The target is the cyanophage baseplate Pam3 plug gp18 domain-containing protein, from Bacillota.

Target sequence: MVNKINLTSIIDQTFSMTISWEDKNRSFTIHQSWNEEAEYWTIDLYDGNYRPLIMGIPLLCGHDLLEQYQYMQIGSLYIVNTGDSSIEQPSLMDIGNFELLWVTE

Starting nanobody, numbered sequentially along the chain: QVQLVESGGGLVQAGGSLRLSCAASRRGYIILVMAWFRQAPGKEREFVAKIRWSDGSTTYGDSVKGRFTISRDNAEYLVYLQMDSLKPEDTAVYYCAAKAINPRGPVLNPYAYWGQGTQVTVSS

In silico complex, binder last:
Amino acid sequence: MVNKINLTSIIDQTFSMTISWEDKNRSFTIHQSWNEEAEYWTIDLYDGNYRPLIMGIPLLCGHDLLEQYQYMQIGSLYIVNTGDSSIEQPSLMDIGNFELLWVTE
Amino acid sequence: QVQLVESGGGLVQAGGSLRLSCAASRRGYIILVMAWFRQAPGKEREFVAKIRWSDGSTTYGDSVKGRFTISRDNAEYLVYLQMDSLKPEDTAVYYCAAKAINPRGPVLNPYAYWGQGTQVTVSS
């Protein structure tokens, strides 16, 4: 199952979403922020009760962002350029060309 | 491995219409974008149209806006290019291309999967 996480260009935003996981709809809360020193976007993942799951995931292309968290069995996460630019990594101004996809069972 | 097969090319008179099809054999890969490109002899490959698989949104190259329409059969992983008001300048080999994720391997960001192409010839 592929769930799109709707990112924004707002530097610091928290929002909730529902994904399909193991044939059930489950709620998650996501905090999206821009890391000024490292110059990339990050997210923090919380469950439906606002309990931390994974903090500080850098939104960088090229691999499964949850690769080191496979033991948690919460799926896979990819950020990919599906827009109109050839920019290889999300930047402060170009996040709108990228999709964040959470792949679950 | 994503395999892409184009069909529907041919010879058509200027002002006419043609519909191209592209079938994707995804083999467990996650399709992100399917697109059409074209290349005329001696020219660089040109973006024609794309469709984003997540929401069906479409984008067109400037030279084809208003004349070409990309659409899809979401369940069958088929993409179509309806080409109307064809001009001799549209003569080219048309390629289907895809961006896809291999969930068991490295993630490639560019269009990594290409069909063999189908010839479209527009006579005056």
């Amino acid at each position: 199952m592929v769930n799109k996480i709707n990112l924004t260009s707002i530097i610091d935003q928290t929002f909730s979403m529902t994904i399909s996981w193991e044939d059930k709809n489950r709620s998650f809360t996501i905090h999206q922020s821009w890391n000024e020193e490292a110059e990339y976007w990050t997210i923090d993942l919380y469950d439906g009760n606002y309990r931390p799951l994974i903090m500080g995931i850098p939104l960088l292309c090229g691999h499964d962002l949850l690769e080191q968290y496979q033991y948690m069995q919460i799926g896979s996460l990819y950020i990919v350029n599906t827009g109109d630019s050839s920019i290889e990594q999300p930047s402060l101004m170009d996040i709108g060309n990228f999709e964040l996809l959470w792949v679950t069972e | 491995q994503v395999q892409l097969v184009e069909s529907g090319g041919g010879l058509v008179q200027a002002g006419g219409s043609l519909r191209l099809s592209c079938a994707a054999s995804r083999r467990g890969y996650i399709i992100l974008v399917m697109a059409w490109f074209r290349q005329a002899p001696g020219k660089e490959r040109e973006f024609v149209a794309k469709i984003r698989w997540s929401d069906g949104s479409t984008t067109y190259g400037d030279s084809v806006k208003g004349r070409f329409t990309i659409s899809r059969d979401n369940a069958e992983y088929l993409v179509y290019l309806q080409m109307d008001s064809l001009k001799p300048e549209d003569t080219a080999v048309y390629y289907c291309a895809a961006k896809a994720i291999n969930p068991r391997g490295p993630v490639l960001n560019p269009y990594a999967y290409w069909g063999q192409g189908t010839q479209v010839t527009v006579s005056s």

All structures and binding outcomes here come from prediction rather than measurement.

The first design, D55S/N109S, seems on prediction to hurt binding severely. In the starting binder, D55 of CDR2 forms a salt bridge with target K4, and N109 of CDR3 hydrogen-bonds to the backbone of target N81. Serine lacks the charge of the one and the reach of the other, but the variant cannot be placed reliably on the target, and either loss could be responsible. The starting binder remains the running best.

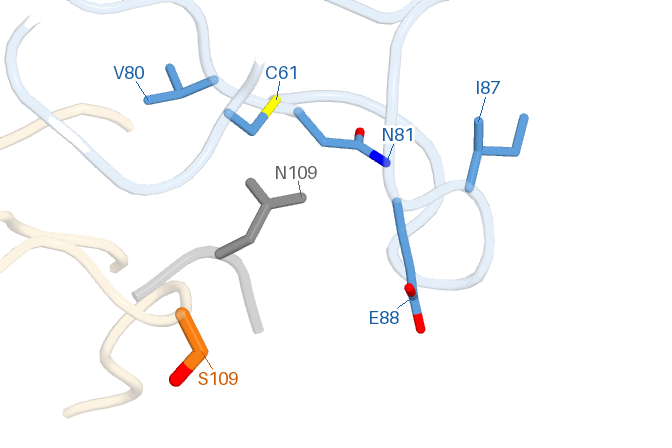
N109S beside target C61, V80, N81, I87 and E88, with the old side chain gray, the new one orange and target residues blue. The close-ups each come from a single predicted structure, whose polar contacts are dashed; the text follows the consensus of the predictions, so the two can differ.

Binding-wise, the L32V variant is predicted to be improved. Leucine at this CDR1 position touches only target V80, whereas valine also meets T82 and L101. The shorter, β-branched side chain apparently fits this largely nonpolar patch more snugly. L32V is carried forward into the running best.

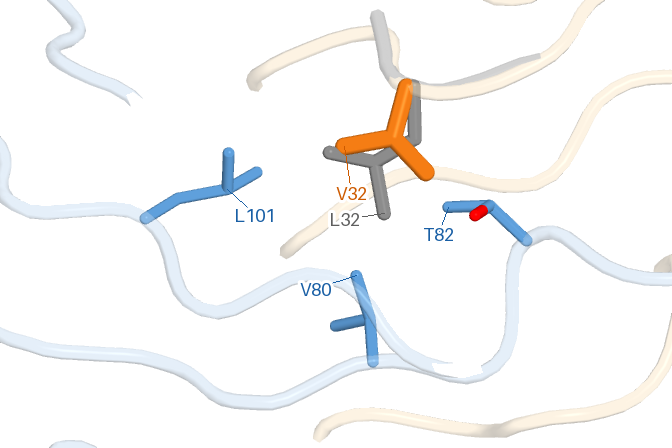
L32V with target V80, T82 and L101.

Once K99F/V107I is made, the modelled interaction with the target is badly undermined. In the running best, CDR3 residue K99 donates a hydrogen bond to the backbone of target N81, while V107 rests against target G62, H63 and Y78 and forms a main-chain hydrogen bond with G62. Phenylalanine cannot replace the lysine's bond, which is a plausible cause, although the isoleucine may contribute. No dependable complex emerges, and the pair is dropped.

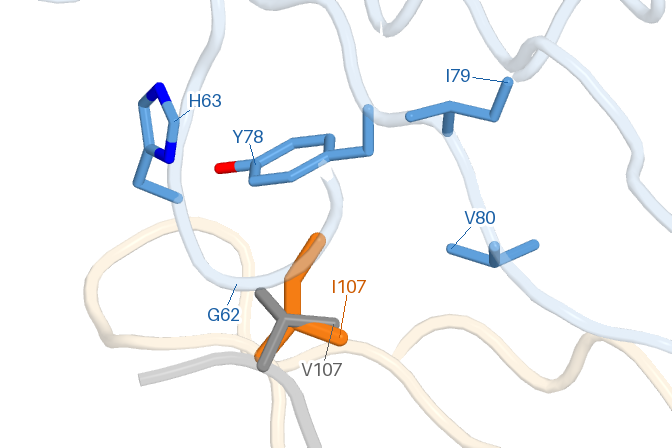
V107I with target G62, H63, Y78, I79 and V80.

V32I/K50L renders the binder neither more nor less potent in the prediction. I32 keeps target V80 and L101 but loses T82. In CDR2, K50 had formed a salt bridge with target D84 and hydrogen bonds to the backbone of T82 and G83; leucine merely leans on D84. Elsewhere in the binder, F47 gains contact with target D84, R52 no longer lies near the like charge of target K4, and I101 loses target V80. Gains and losses may cancel, and the running best stands.

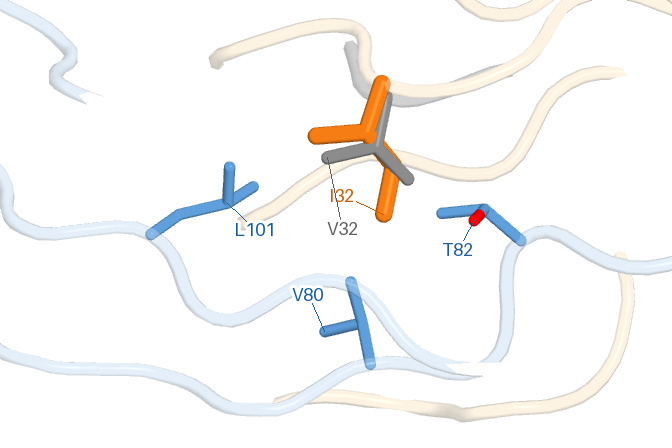
V32I with target V80, T82 and L101.

According to the prediction, N109M makes the binder no better or worse at holding the target. In the running best, N109 touches target C61 and N81 and hydrogen-bonds to the backbone of N81 and E88. Methionine gives up those bonds and lies against target V80 and N81. A flexible nonpolar chain can apparently make up for the polar contacts, but N109 stays.

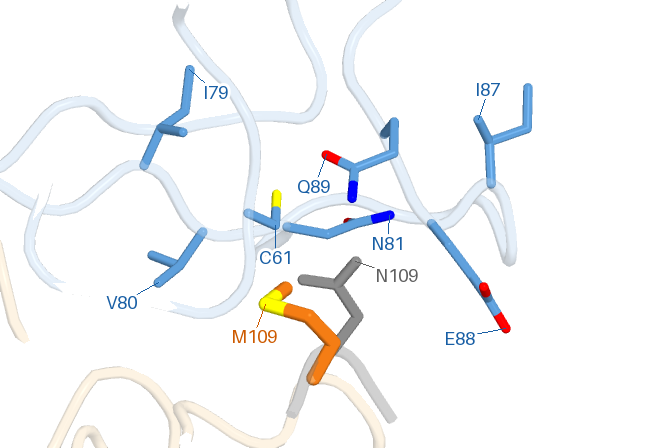
N109M with target C61, I79, V80, N81, I87, E88 and Q89.

Our calculations indicate that G105N/N109L strongly disfavors complex formation. Binder G105, in CDR3, has no persistent target contact, but glycine allows backbone conformations that the loop may need. Leucine removes the hydrogen bonds of N109, as methionine does, yet is branched and less adaptable. With no reliable placement to inspect, loop strain and poor fit cannot be told apart. Neither substitution is kept.

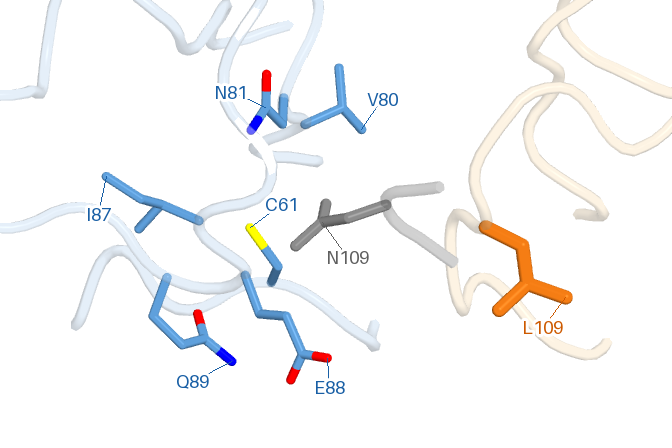
N109L with target C61, V80, N81, I87, E88 and Q89.

I101W/V107H appears, in the model, to hurt binding greatly. Binder I101 in CDR3 normally lies on target Y78 and V80, and V107 shares Y78 with it. Two new rings on the same surface might crowd each other, or histidine may be too polar for it. The predicted arrangement is too uncertain to decide, and the running best is unchanged.

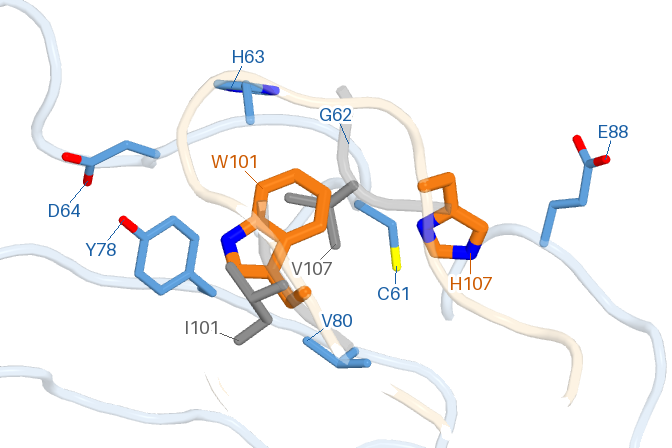
V107H and I101W with target C61, G62, H63, D64, Y78, V80 and E88.

Predicted binding of the V32R/N109D variant is severely impaired, and no trustworthy complex is obtained. Arginine brings a long, charged chain to the small patch of target V80, T82 and L101. Aspartate keeps the shape of binder N109 but cannot donate hydrogen bonds to the target backbone, and it adds negative charge near target E88. Either could be costly, and both are discarded.

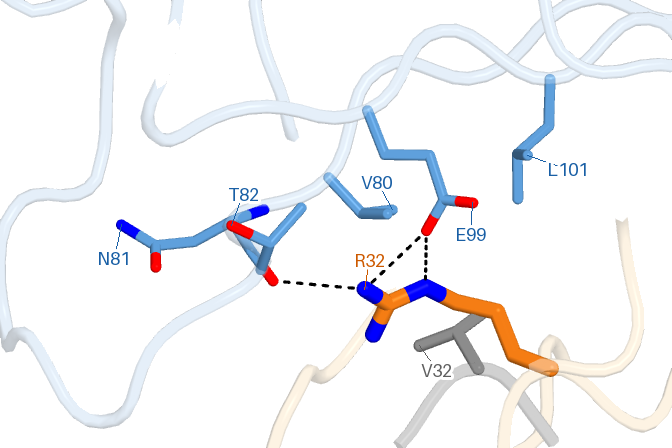
V32R with target V80, N81, T82, E99 and L101.

Once I30L is made, the computed interaction is preserved as in the running best. This CDR1 side chain exchanges a contact with target V103 for one with V2. One aliphatic contact seems about as good as the other, so isoleucine remains for now.

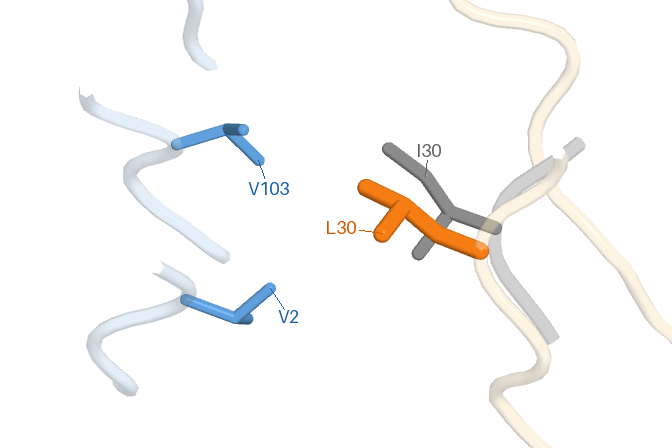
I30L with target V2 and V103.

I30E renders the binder far less potent at binding the target, by prediction. The isoleucine's contact with target V103 gives way to a complex too uncertain to interpret. Since leucine is tolerated here, the likely problem is a carboxylate that must shed water beside the target's valines. The substitution is rejected.

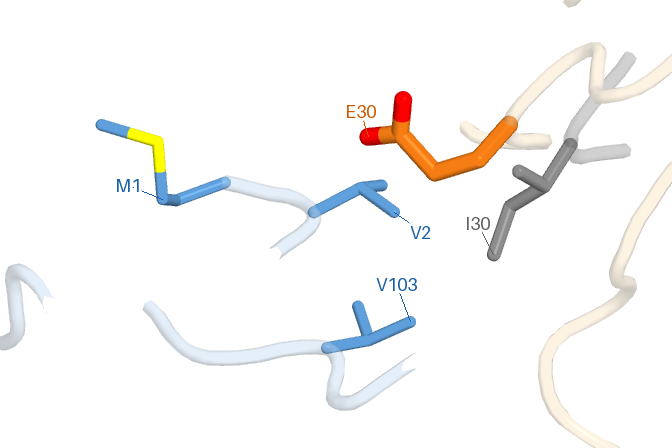
I30E with target M1, V2 and V103.

According to the prediction, I30L/V107Y makes the binder better at holding the target. L30 again moves from target V103 to V2. Y107 retains the valine's contacts with target G62, H63 and Y78 and its main-chain bond to G62, then adds contact with C61 and further hydrogen bonding to the backbone of G62 and I79. Binder P106 also comes to rest on target H63. Because I30L alone is neutral, the gain probably belongs to tyrosine, which offers both a broad ring and a hydroxyl. Both substitutions enter the running best.

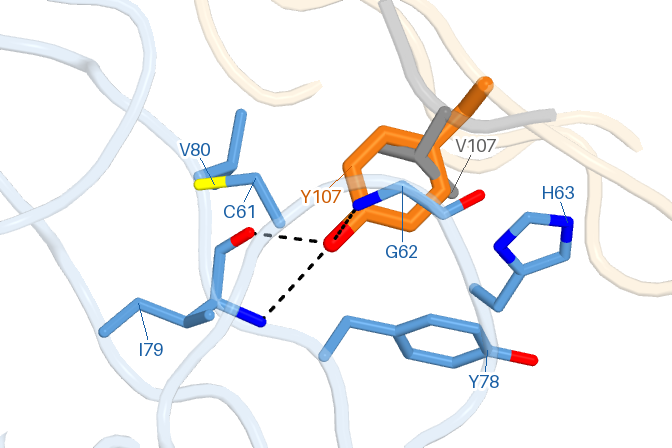
V107Y with target C61, G62, H63, Y78, I79 and V80.

Our calculations indicate that Y107V/N109D heavily disfavors the complex. Returning to valine forfeits the tyrosine's contacts with target C61 and I79, and binder P106 leaves target H63. D109 only grazes target N81, without the asparagine's bonds to the backbone of N81 and E88. Valine served adequately in earlier designs, so aspartate probably adds to the cost of the reversion. Y107 and N109 are retained.

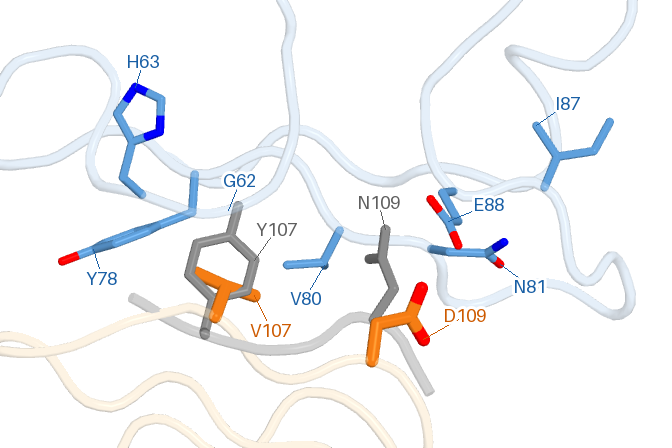
Y107V and N109D with target G62, H63, Y78, V80, N81, I87 and E88.

I101A/Y107Q looks highly damaging to predicted binding, leaving no well-defined complex. Alanine is probably too short to cover target Y78 and V80 as isoleucine does. Glutamine can form hydrogen bonds but lacks the flat ring that Y107 lays against target residues C61 to H63 and Y78. Both remove nonpolar surface from one region, and their effects cannot be separated. The running best stays.

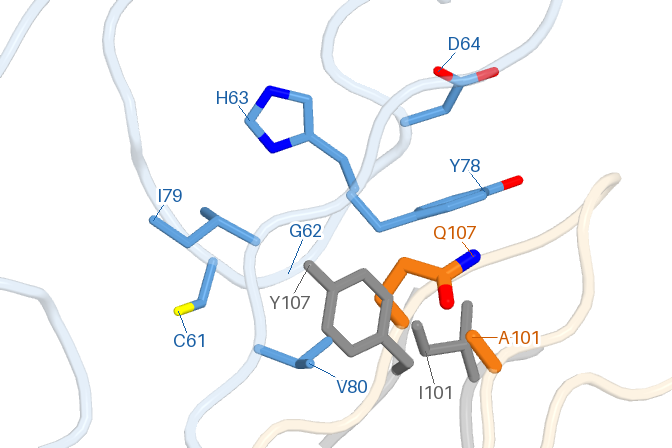
Y107Q and I101A with target C61, G62, H63, D64, Y78, I79 and V80.

The T59Q/L108V variant shows improved binding in the model. In CDR2, T59 only brushes target D84, whereas the longer glutamine hydrogen-bonds to it. CDR3 position 108 makes no lasting target contact with either side chain. Binder R52 gains a bond to the backbone of target T82, loses its packing against E99 and no longer sits near K4. Binder Y107 gains packing against target I79, though D55 now lies near the like charge of target E99. The glutamine bond is an attractive explanation, but V108 may help indirectly by shaping the loop. Both are carried forward.

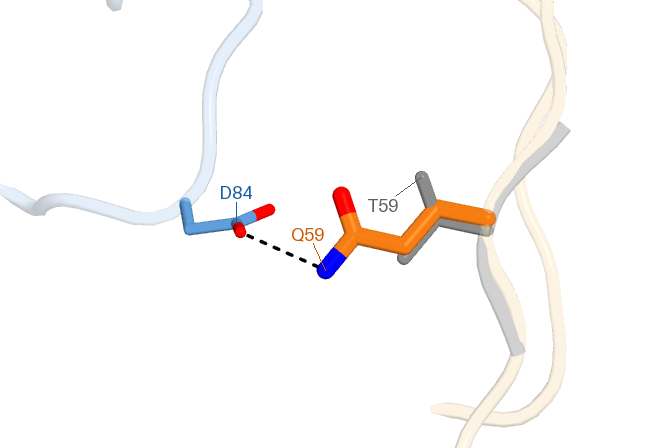
T59Q with target D84.

Once K50L is made on its own, the predicted interaction is weakened. Leucine scarcely reaches target T82, and the lysine's salt bridge to D84 and bonds to the backbone of T82 and G83 disappear. Binder V32 also loses target T82, and Y107 its packing against I79. The lysine thus seems to anchor this target loop. Its earlier replacement was neutral alongside V32I in a different background, where new contacts with D84 may have compensated. K50 stays.

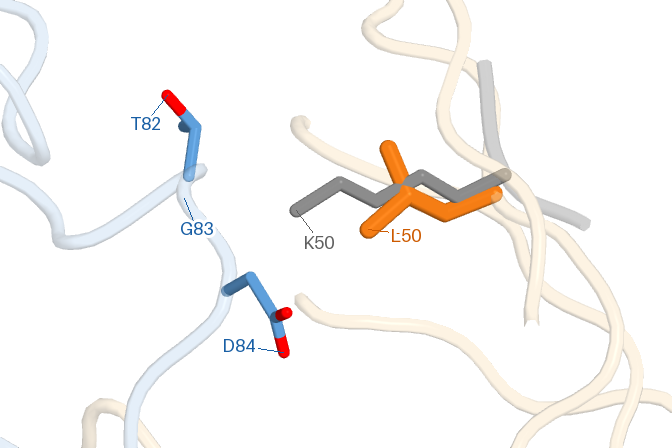
K50L with target T82, G83 and D84.

L30F/I101V is predicted to render the binder much less potent. Phenylalanine puts a rigid ring where L30 touches target V2, and valine shortens the side chain that spans target Y78 and V80. Crowding at the first site or a gap at the second is conceivable, but the complex is too poorly defined to show either. The pair is set aside.

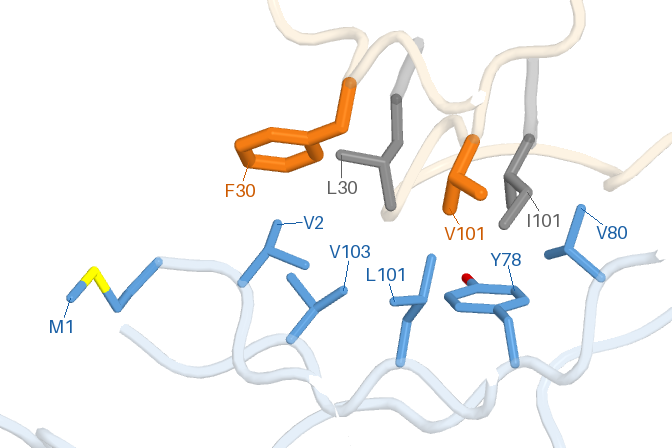
I101V and L30F with target M1, V2, Y78, V80, L101 and V103.

According to the prediction, K50L/P106Y makes the binder worse at holding the target. L50 makes only glancing contact with target T82 and G83, while Y106 touches target H63 just as proline does. The binder also loses the contact of V32 with target T82, the bond from Q59 to D84 and the packing of Y107 against I79. The result resembles K50L alone, suggesting that tyrosine does little to offset the missing lysine. Neither is kept.

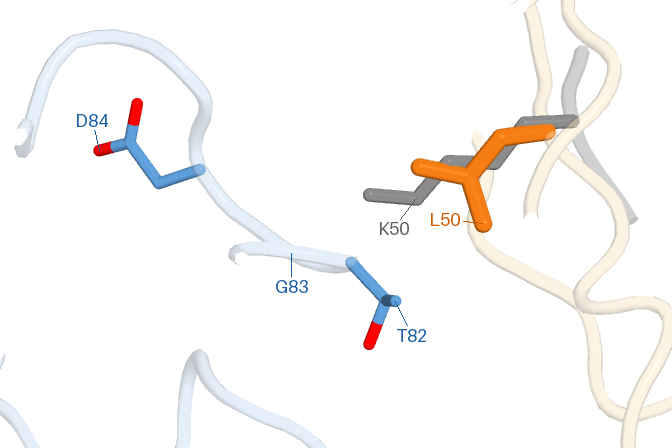
K50L with target T82, G83 and D84.

The best design overall is therefore I30L/L32V/T59Q/V107Y/L108V, which has a confidently modelled interface and is predicted to bind far better than the starting nanobody.

Final sequence: QVQLVESGGGLVQAGGSLRLSCAASRRGYLIVVMAWFRQAPGKEREFVAKIRWSDGSTQYGDSVKGRFTISRDNAEYLVYLQMDSLKPEDTAVYYCAAKAINPRGPYVNPYAYWGQGTQVTVSS

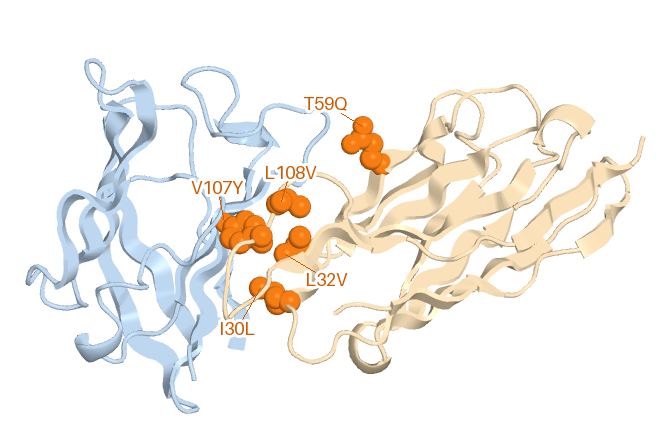
The whole final complex, with the target pale blue, the binder pale orange and the side chains that differ from the start shown as orange spheres.

Against this target, the predictions favor nonpolar cover for the strand around its Y78 and V80, bordered by hydrogen bonds to its exposed backbone. Tyrosine at binder position 107 supplies both, reaching from that strand to the target's C61–H63 loop. Position 32 does best with a compact valine against target V80 and T82, and position 30 accepts leucine or isoleucine beside target V2 and V103. Isoleucine is the safest choice at 101, although its replacements were only tried in pairs.

On the polar side, the predictions favor lysine at binder position 50 for target T82, G83 and D84, with glutamine at 59, adopted together with V108, also bonding to D84. Binder K99 and N109 engage the backbone of target N81, though methionine is tolerated at 109. In CDR2, R52, S54 and D55 hold target T82, E99 and K4, respectively.

The clearest things to avoid are negative charge at binder position 30 and an uncompensated loss of K50. Paired substitutions also caution, less conclusively, against arginine at 32, aspartate, serine or leucine at 109, histidine or glutamine at 107, and replacing K99 or G105.